# Antibody substitutions at the helix and strand surface of IsdG

The antibody Fv described here covered a mixed surface on IsdG, a heme-degrading monooxygenase from Listeriaceae. The site included a strand of isoleucines and serines, helices bearing aromatic and basic side chains, and loops carrying glutamates. All structures and effects on binding below were predicted by computation, and none was measured.

Target sequence: MIIVTNTIRIEPGFGERVIAQFTDGNASKNIADVEGFLGFELWHNQSAEEYEEVVVTSRWESDEAQKNWVKSKQFKEAHGRTKDTRHQKEQREGIISSSIDRYNVVHEQLPL

Starting Fv: VH: QITLKESGPTLVKPTQTLTLTCTVSGFSVADSRIHWIRQPPGKALEWLGVIFVSGLKYYNAAFMSRLTITKDNSKNQVVLTMNNMDPVDTATYYCARGLLGPGDDTYWGQGTLVTVSS VL: DIQMTQSPSSLSASVGDRVTITCKASQDVNIKLAWYQQKPGKAPKLLIYDYELRATGVPDRFSGSGYGTDFTFTISSLQPEDIATYFCQQGINIPLTFGQGTKLEIK

Predicted starting complex, target first:
Amino acid sequence: MIIVTNTIRIEPGFGERVIAQFTDGNASKNIADVEGFLGFELWHNQSAEEYEEVVVTSRWESDEAQKNWVKSKQFKEAHGRTKDTRHQKEQREGIISSSIDRYNVVHEQLPL
Amino acid sequence: QITLKESGPTLVKPTQTLTLTCTVSGFSVADSRIHWIRQPPGKALEWLGVIFVSGLKYYNAAFMSRLTITKDNSKNQVVLTMNNMDPVDTATYYCARGLLGPGDDTYWGQGTLVTVSS
Amino acid sequence: DIQMTQSPSSLSASVGDRVTITCKASQDVNIKLAWYQQKPGKAPKLLIYDYELRATGVPDRFSGSGYGTDFTFTISSLQPEDIATYFCQQGINIPLTFGQGTKLEIK
Repeated sequence: MIIVTNTIRIEPGFGERVIAQFTDGNASKNIADVEGFLGFELWHNQSAEEYEEVVVTSRWESDEAQKNWVKSKQFKEAHGRTKDTRHQKEQREGIISSSIDRYNVVHEQLPL
Repeated sequence: QITLKESGPTLVKPTQTLTLTCTVSGFSVADSRIHWIRQPPGKALEWLGVIFVSGLKYYNAAFMSRLTITKDNSKNQVVLTMNNMDPVDTATYYCARGLLGPGDDTYWGQGTLVTVSS
Repeated sequence: DIQMTQSPSSLSASVGDRVTITCKASQDVNIKLAWYQQKPGKAPKLLIYDYELRATGVPDRFSGSGYGTDFTFTISSLQPEDIATYFCQQGINIPLTFGQGTKLEIK
């Protein structure tokens, strides 16, 4: 199992707009049935004065499953690659930077 | 029609301060991020910095001790100030919008060549 | 900082040839890679954004592919007006960084 994180720095006041890109409409629907997808979470931190932070975490059965997702039609739809999603320019407003990191899950402790 | 235009001196002596003004038309600097980029003759583009909608500024670490970017929303202008110019700073200087996630909303100014020599 | 390494630094091809230029990022840039054409004395012109999307008015012979760290720019059939220098740019993280350029010449 792997976790992929996208750590996004955002201009103050734009955090909710950026979050909506991941919670609204086609993005959530397009990933839900993808093979090997185990879920995602959004973490929002507004404690810094100069920026907000959103971390988009996704969980995958394998590295292959996530790589297959990024090559898929569903991924293209989620990232504005179809007629329905092309030119959604407001989705880029407020984003300062993104950083992608990948982690192998080496231990997990769940409650009973 | 969306345009950006760089203006200022084309010749600067070593140790002097460069001041360039980006004047925009067809949109407001109050609603857009403006980047500064330079290109030394025959070399790659170098990003200098950005001023965000909020007025927040980020500079390339290589230049940040000498670099200031400010804006005046009422004049629709962004100003680049670069201290202690050296002959290696000879370059074409551009202002641009839409470089964080480029797309059909990406626009570059025509550029202005600044020569630094004695 | 994300380093953009472009290959080759120069190339020479005949009209009608397929031309391929590569760009490698030192860190994952997701889809946020752009390709520019620059002619002498002119500002860069955006050809490809989001690694594969053509900007408005860009001919079909220009295309992009890849994802993450490895990207390819292709001219399917070289035309005389395509003589220029071509750059990649990552648009995901500040400082924004550019490939060193590929100078394209006609044989």

Binder residues are marked HC (heavy chain) or LC (light chain), and residues without a prefix belong to IsdG. Numbering is sequential along each chain and follows no antibody scheme. Each variant was made from, and compared with, the best design so far.

## HC S54D

The HC S54D variant ranked lower than the starting design and was set aside. In CDR-H2, the serine had hydrogen-bonded through its backbone to E11 on a target loop. Aspartate lost that bond and put a negative charge beside the glutamate, so repulsion was a likely cause. LC I31 also lost its contact with H79.

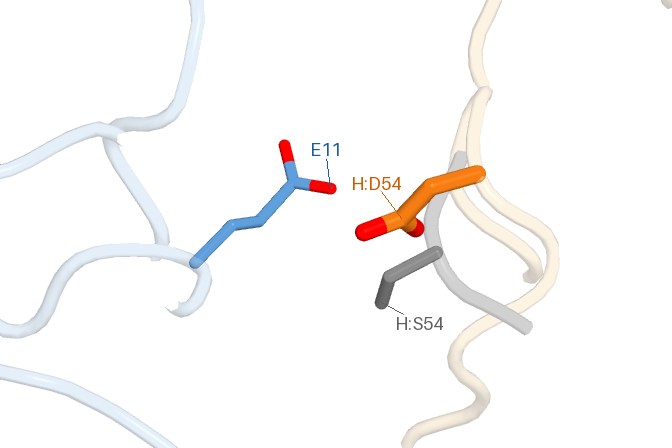
HC S54D beside E11, with the old side chain in gray, the new one in orange and the target in blue. Dashes in these pictures mark polar contacts in a single prediction; the text goes by what most predictions agree on, which may be fewer bonds.

## LC N30S and LC I31F

Together, LC N30S and LC I31F in CDR-L1 far outperformed the starting design in silico and gave the new best design so far. LC F31 lay against F75, H79 and R81, as the isoleucine had. LC N30 had grazed F75, H79 and I100, whereas the serine brushed only I100, and LC I92 gained contact with that same residue. An aromatic ring may have filled the helical patch better, with a smaller neighbor leaving it room, but neither substitution was tested alone.

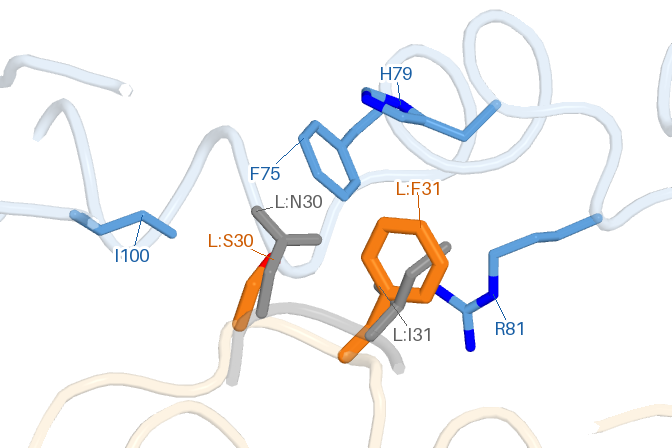
LC N30S and LC I31F with target residues F75, H79, R81 and I100.

## LC S30T and LC N93H

Pairing LC S30T with LC N93H gave a variant that ranked far lower and was dropped. LC S30 had only skimmed I100, while LC N93 in CDR-L3 had rested against S97 and hydrogen-bonded to it. The variant could not be placed reliably on the target, so no new contacts were available to explain the result or to implicate either of the larger side chains.

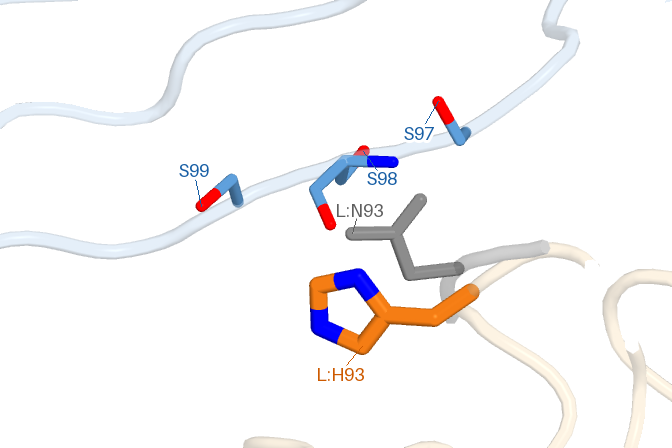
LC N93H beside target residues S97, S98 and S99.

## HC S54A

HC S54A underperformed in silico, and the serine stayed. In the best design so far, its side chain hydrogen-bonded to E11, whereas alanine made only glancing contact with E11 and F14. Because alanine is serine without the hydroxyl, the result suggested that a donor facing this carboxylate was useful and that small size was not enough.

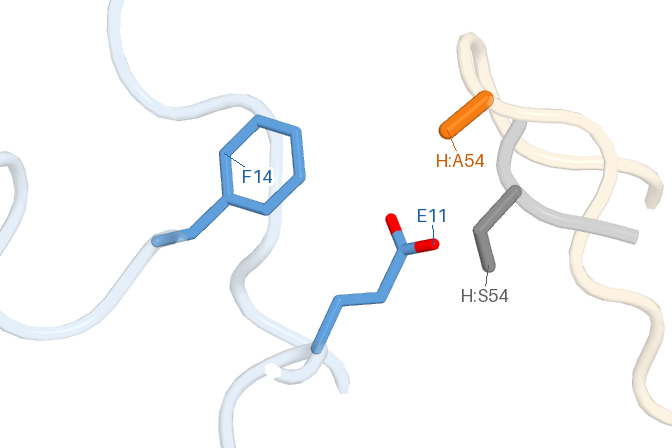
HC S54A near target residues E11 and F14.

## HC L100Q

With HC L100Q in CDR-H3, the variant ranked higher and became the best design so far. Leucine had made nonpolar contact with I96, and glutamine instead hydrogen-bonded to that residue's backbone. Elsewhere, HC R33 gained a salt bridge to E93, HC L56 settled against E11, and HC P102 met K89. Other binder side chains already covered I96, so an amide that satisfied the strand's backbone may have been worth more than further hydrophobic contact.

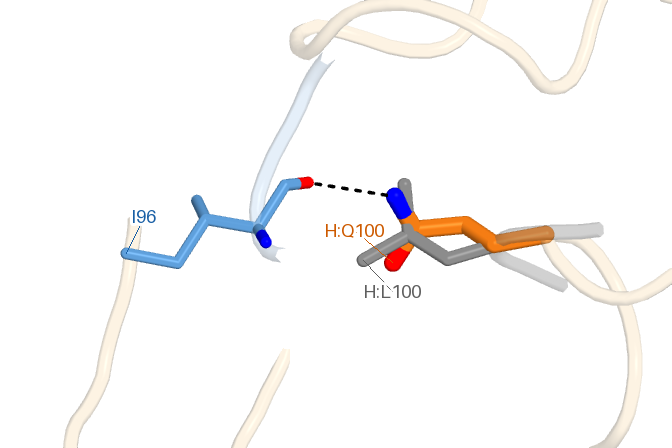
HC L100Q next to target residue I96.

## LC N93S

LC N93S left the ranking about the same and was not adopted. Asparagine had formed hydrogen bonds to S97 and the backbone of S98, both of which the shorter serine scarcely reached. Those bonds apparently added little, perhaps because water could replace them.

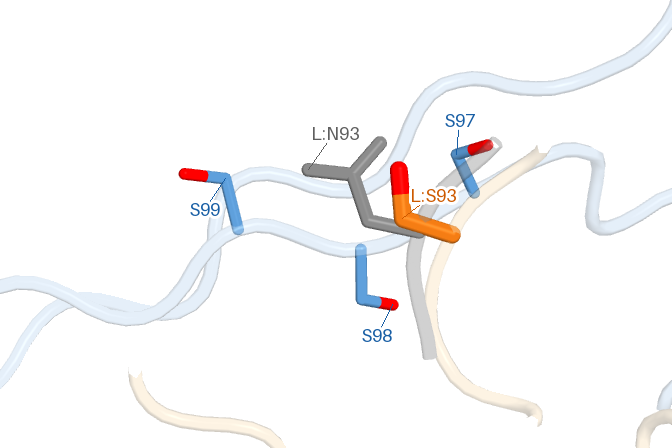
LC N93S alongside target residues S97, S98 and S99.

## HC V53E and LC Q27H

The variant carrying HC V53E and LC Q27H ranked about level with the best design so far, and neither substitution was kept. In CDR-H2, valine had leaned on E93. Its replacement sat near the like charge of E11, and the salt bridge from HC R33 to E93 disappeared. In CDR-L1, histidine replaced a faint contact with S99 by hydrogen bonds to D101 and the backbone of I100. A light-chain gain may have offset a heavy-chain loss, or both may have mattered little.

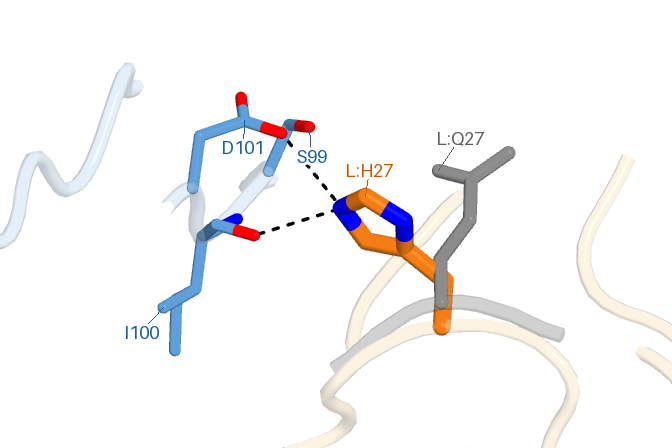
LC Q27H with target residues S99, I100 and D101.

## LC I92Q

LC I92Q, in CDR-L3, ranked lower and was discarded. Isoleucine had paired its backbone with that of S98 while its side chain lay across S98 and I100. Glutamine preserved the pairing and added a hydrogen bond to S98, but gave up I100, and LC N93 lost its bond to the S98 backbone. Nonpolar cover of I100 seemed to suit this position better than extra polar bonding.

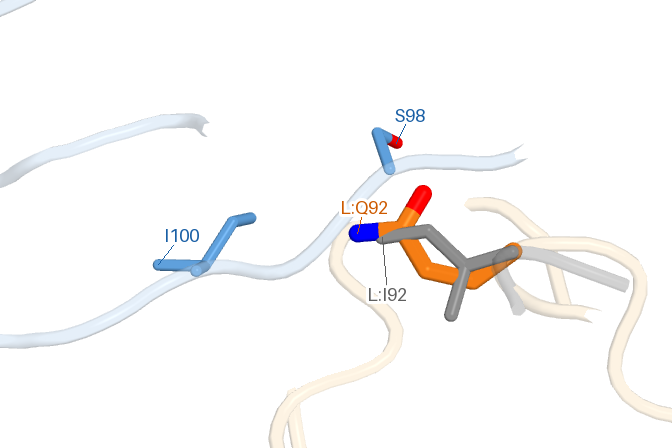
LC I92Q beside target residues S98 and I100.

## HC G103W

HC G103W made no appreciable difference in silico, so glycine remained in CDR-H3. Where glycine had hardly reached K89, tryptophan lay against both R86 and K89, but the framework residue LC Y49 lost its hydrogen bond to R86. Aromatic rings often sit well on long basic side chains, yet here the ring may simply have traded one interaction for another.

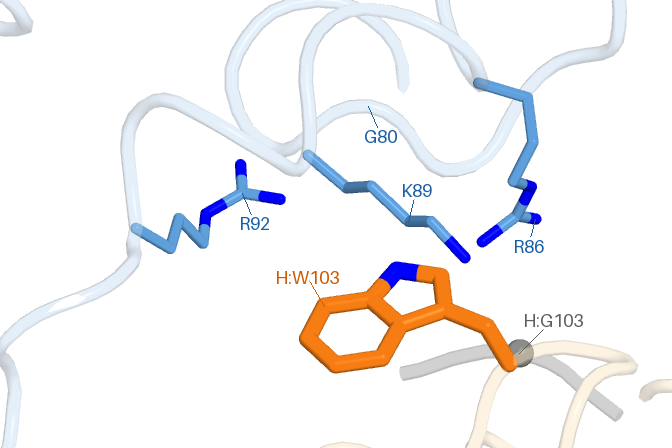
HC G103W among target residues G80, R86, K89 and R92.

## HC S54P

The HC S54P substitution underperformed the best design so far in silico and was not retained. Proline touched E11 but had neither a hydroxyl nor a backbone NH to replace serine's hydrogen bond. HC R33 also switched its salt bridge from E93 to E11. As with alanine, the missing donor was a plausible cause.

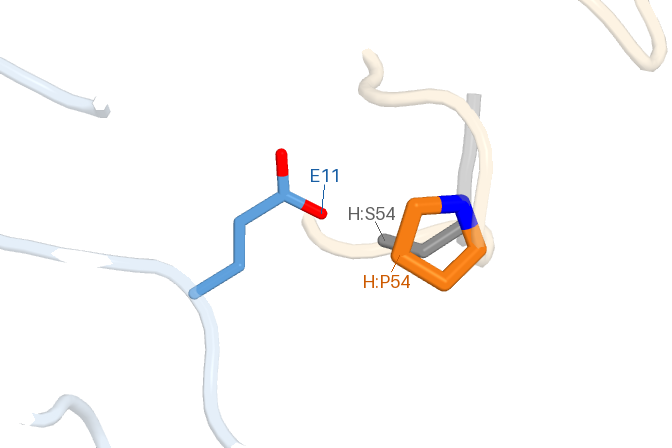
HC S54P next to target residue E11.

## HC S54N and LC I92Y

Combining HC S54N with LC I92Y sent the ranking far lower, and both were dropped. The substitutions replaced the serine bonded to E11 and the isoleucine covering S98 and I100. No dependable model of the complex emerged. The larger side chains may have crowded either site, but the cause remained unresolved.

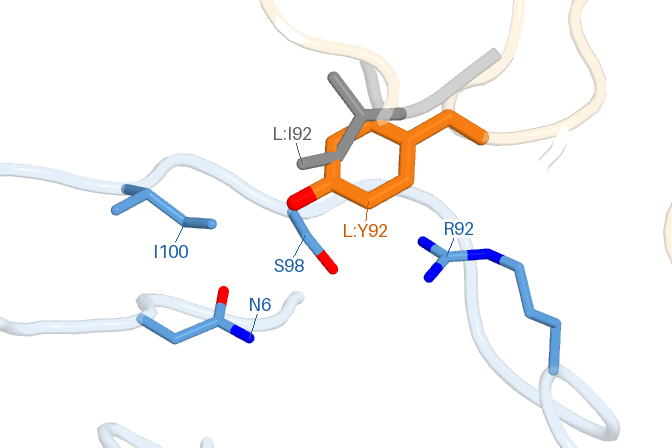
LC I92Y with target residues N6, R92, S98 and I100.

## HC F52R and HC S54A

HC F52R with HC S54A underperformed by a wide margin in silico and was rejected. In CDR-H2, the phenylalanine had spanned E11 and I96, close to the serine's bond with E11. The variant's position on IsdG was too uncertain to assign contacts. Alanine alone had cost less in an earlier background, which hinted that exchanging the ring for a flexible, charged side chain added to the damage.

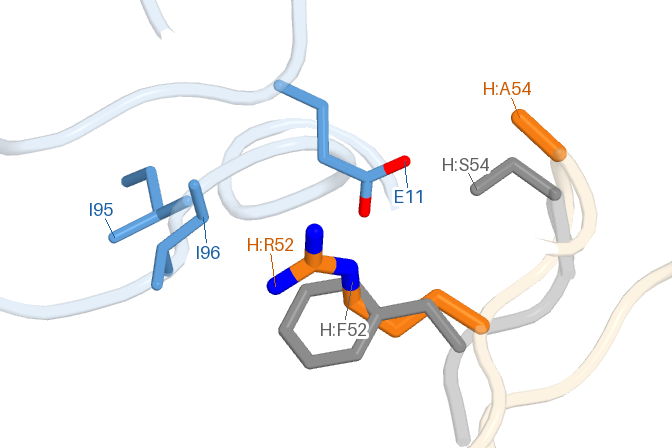
HC F52R and HC S54A near target residues E11, I95 and I96.

## LC E52D

LC E52D in CDR-L2 ranked on a par with the best design so far, which kept its glutamate. Both acids formed salt bridges with K76 and R81. Charge appeared to matter more than length here, possibly because the flexible lysine and arginine could adjust to a shorter partner.

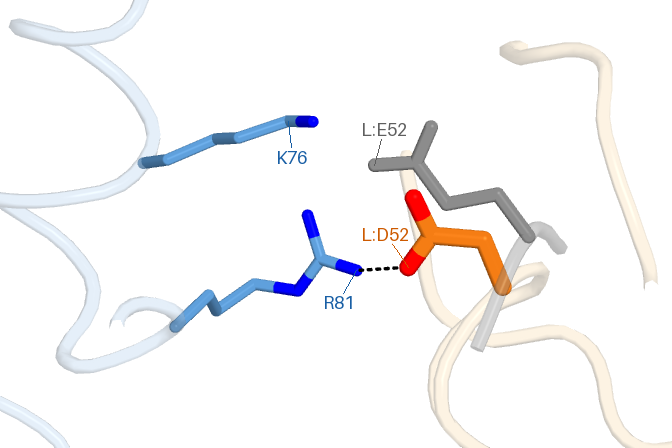
LC E52D with target residues K76 and R81.

## LC S30R and LC I94L

A variant with LC S30R and LC I94L ranked far lower and went no further. Serine had lightly brushed F75 and I100. Arginine hydrogen-bonded to H79 and pressed against I100, which LC I92 no longer contacted. In CDR-L3, leucine still met I96 but lacked the isoleucine's backbone hydrogen bond to S97. Either substitution could have disturbed the fit of CDR-L3 along the strand.

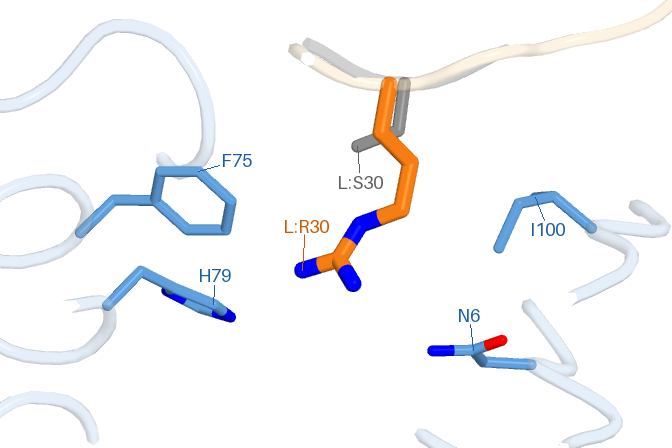
LC S30R among target residues N6, F75, H79 and I100.

## LC S30R and LC D50S

When LC S30R was paired with LC D50S, the variant greatly underperformed in silico and was set aside. Arginine again reached H79 and I100, and LC I92 again lost I100. In CDR-L2, serine kept the aspartate's close contact and backbone hydrogen bond with R81 but could not form its salt bridge. The repeated pattern cast suspicion on the arginine, although removing an acid from beside this basic patch may also have hurt.

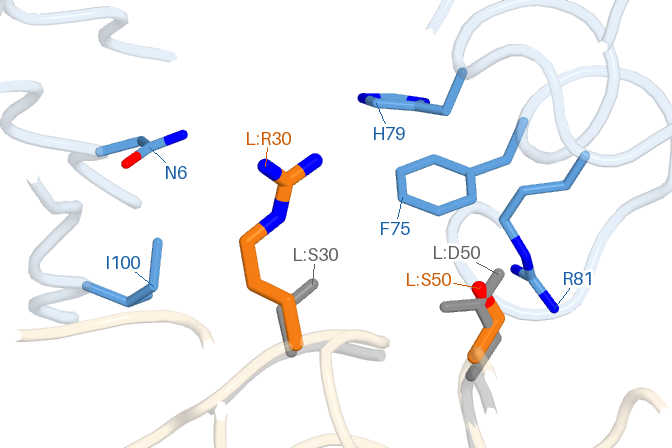
LC S30R and LC D50S with target residues N6, F75, H79, R81 and I100.

## HC F52Y and HC S54F

HC F52Y and HC S54F together ranked far lower, and neither was carried forward. One added a hydroxyl to the ring that had rested on E11 and I96, and the other put a bulky ring in place of the serine bonded to E11. The modelled complex was too uncertain to interpret. The result was consistent with the other replacements of HC S54 and left the effect of tyrosine unknown.

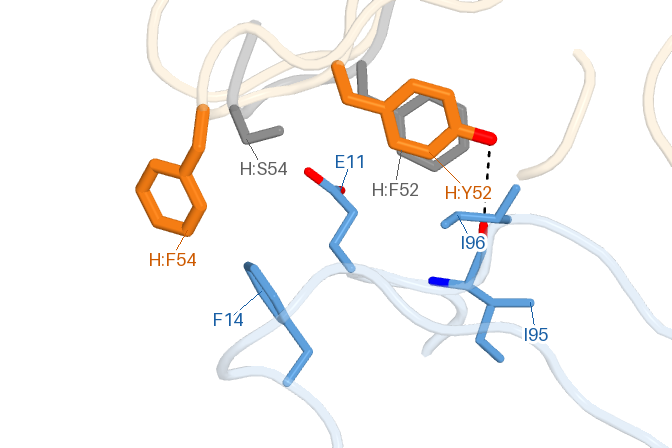
HC F52Y and HC S54F beside target residues E11, F14, I95 and I96.

## HC R33T and LC S30Y

With HC R33T and LC S30Y, the design underperformed heavily in silico and was not kept. In CDR-H1, arginine had formed a salt bridge with E93 and a hydrogen bond to the I95 backbone, while threonine offered only a hydrogen bond to E93. Tyrosine lay against V70, F75 and I100, well beyond serine's light touch. HC V53 also gained contact with F14, and HC S54 gained a backbone bond to E11. These additions did not compensate, perhaps because the arginine's charge and reach were needed or because tyrosine strained CDR-L1.

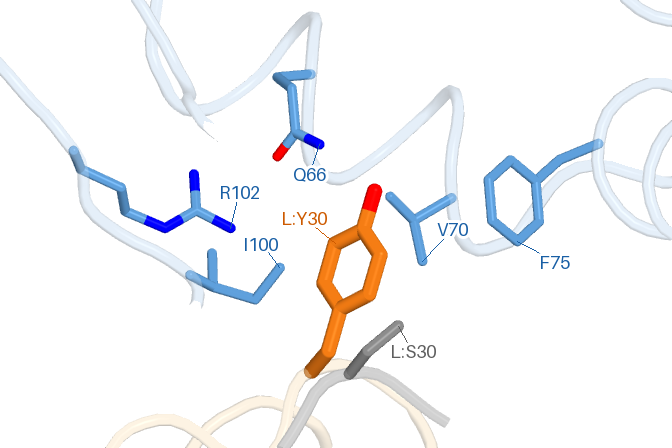
LC S30Y with target residues Q66, V70, F75, I100 and R102.

## The design with HC L100Q, LC N30S and LC I31F

The best design overall carried HC L100Q, LC N30S and LC I31F. It ranked far higher than the starting design, and its interface was predicted with confidence.

Final Fv: VH: QITLKESGPTLVKPTQTLTLTCTVSGFSVADSRIHWIRQPPGKALEWLGVIFVSGLKYYNAAFMSRLTITKDNSKNQVVLTMNNMDPVDTATYYCARGLQGPGDDTYWGQGTLVTVSS VL: DIQMTQSPSSLSASVGDRVTITCKASQDVSFKLAWYQQKPGKAPKLLIYDYELRATGVPDRFSGSGYGTDFTFTISSLQPEDIATYFCQQGINIPLTFGQGTKLEIK

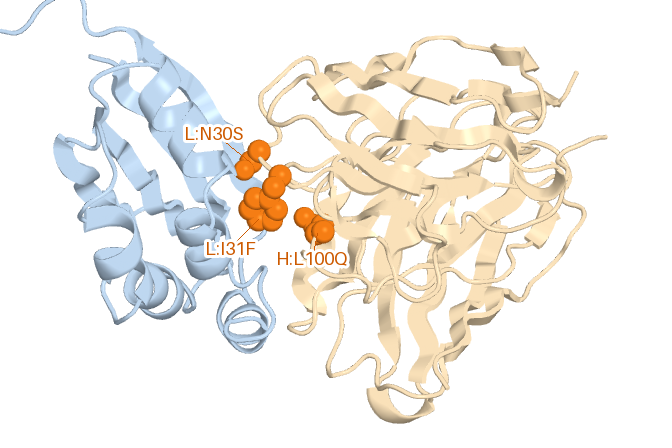
The whole final complex, with IsdG in pale blue, the Fv in pale orange and the side chains that differ from the start as orange spheres.

## What the predictions favored against IsdG

Along the target strand, the predictions favored nonpolar cover for side chains and polar partners for the backbone. HC F52, HC Y58 and LC I94 surrounded I96, while glutamate-free, uncharged bonding to its backbone came from HC Q100, which ranked above leucine. LC I92 paired with S98 and covered I100, and it ranked above a polar replacement.

At the helical patch, the favored combination was an aromatic LC F31 against F75, H79 and R81, with a small LC S30 beside it. Every variant that enlarged this serine ranked far lower, although each carried a second substitution. The acids LC D50 and LC E52 complemented the basic patch of K76 and R81, and aspartate served about equally at the latter position.

At the acidic loops, the predictions favored a small hydrogen-bond donor, HC S54, facing E11, and the best design kept the long, basic HC R33 against E93. LC N93S and HC G103W were tolerated without benefit. The clearest things to avoid were an acid or a nonpolar residue in place of HC S54 and glutamine in place of LC I92. Paired substitutions also argued for caution in replacing HC R33, HC F52 or LC D50. Larger side chains that added contacts while displacing existing ones brought no predicted gain in binding.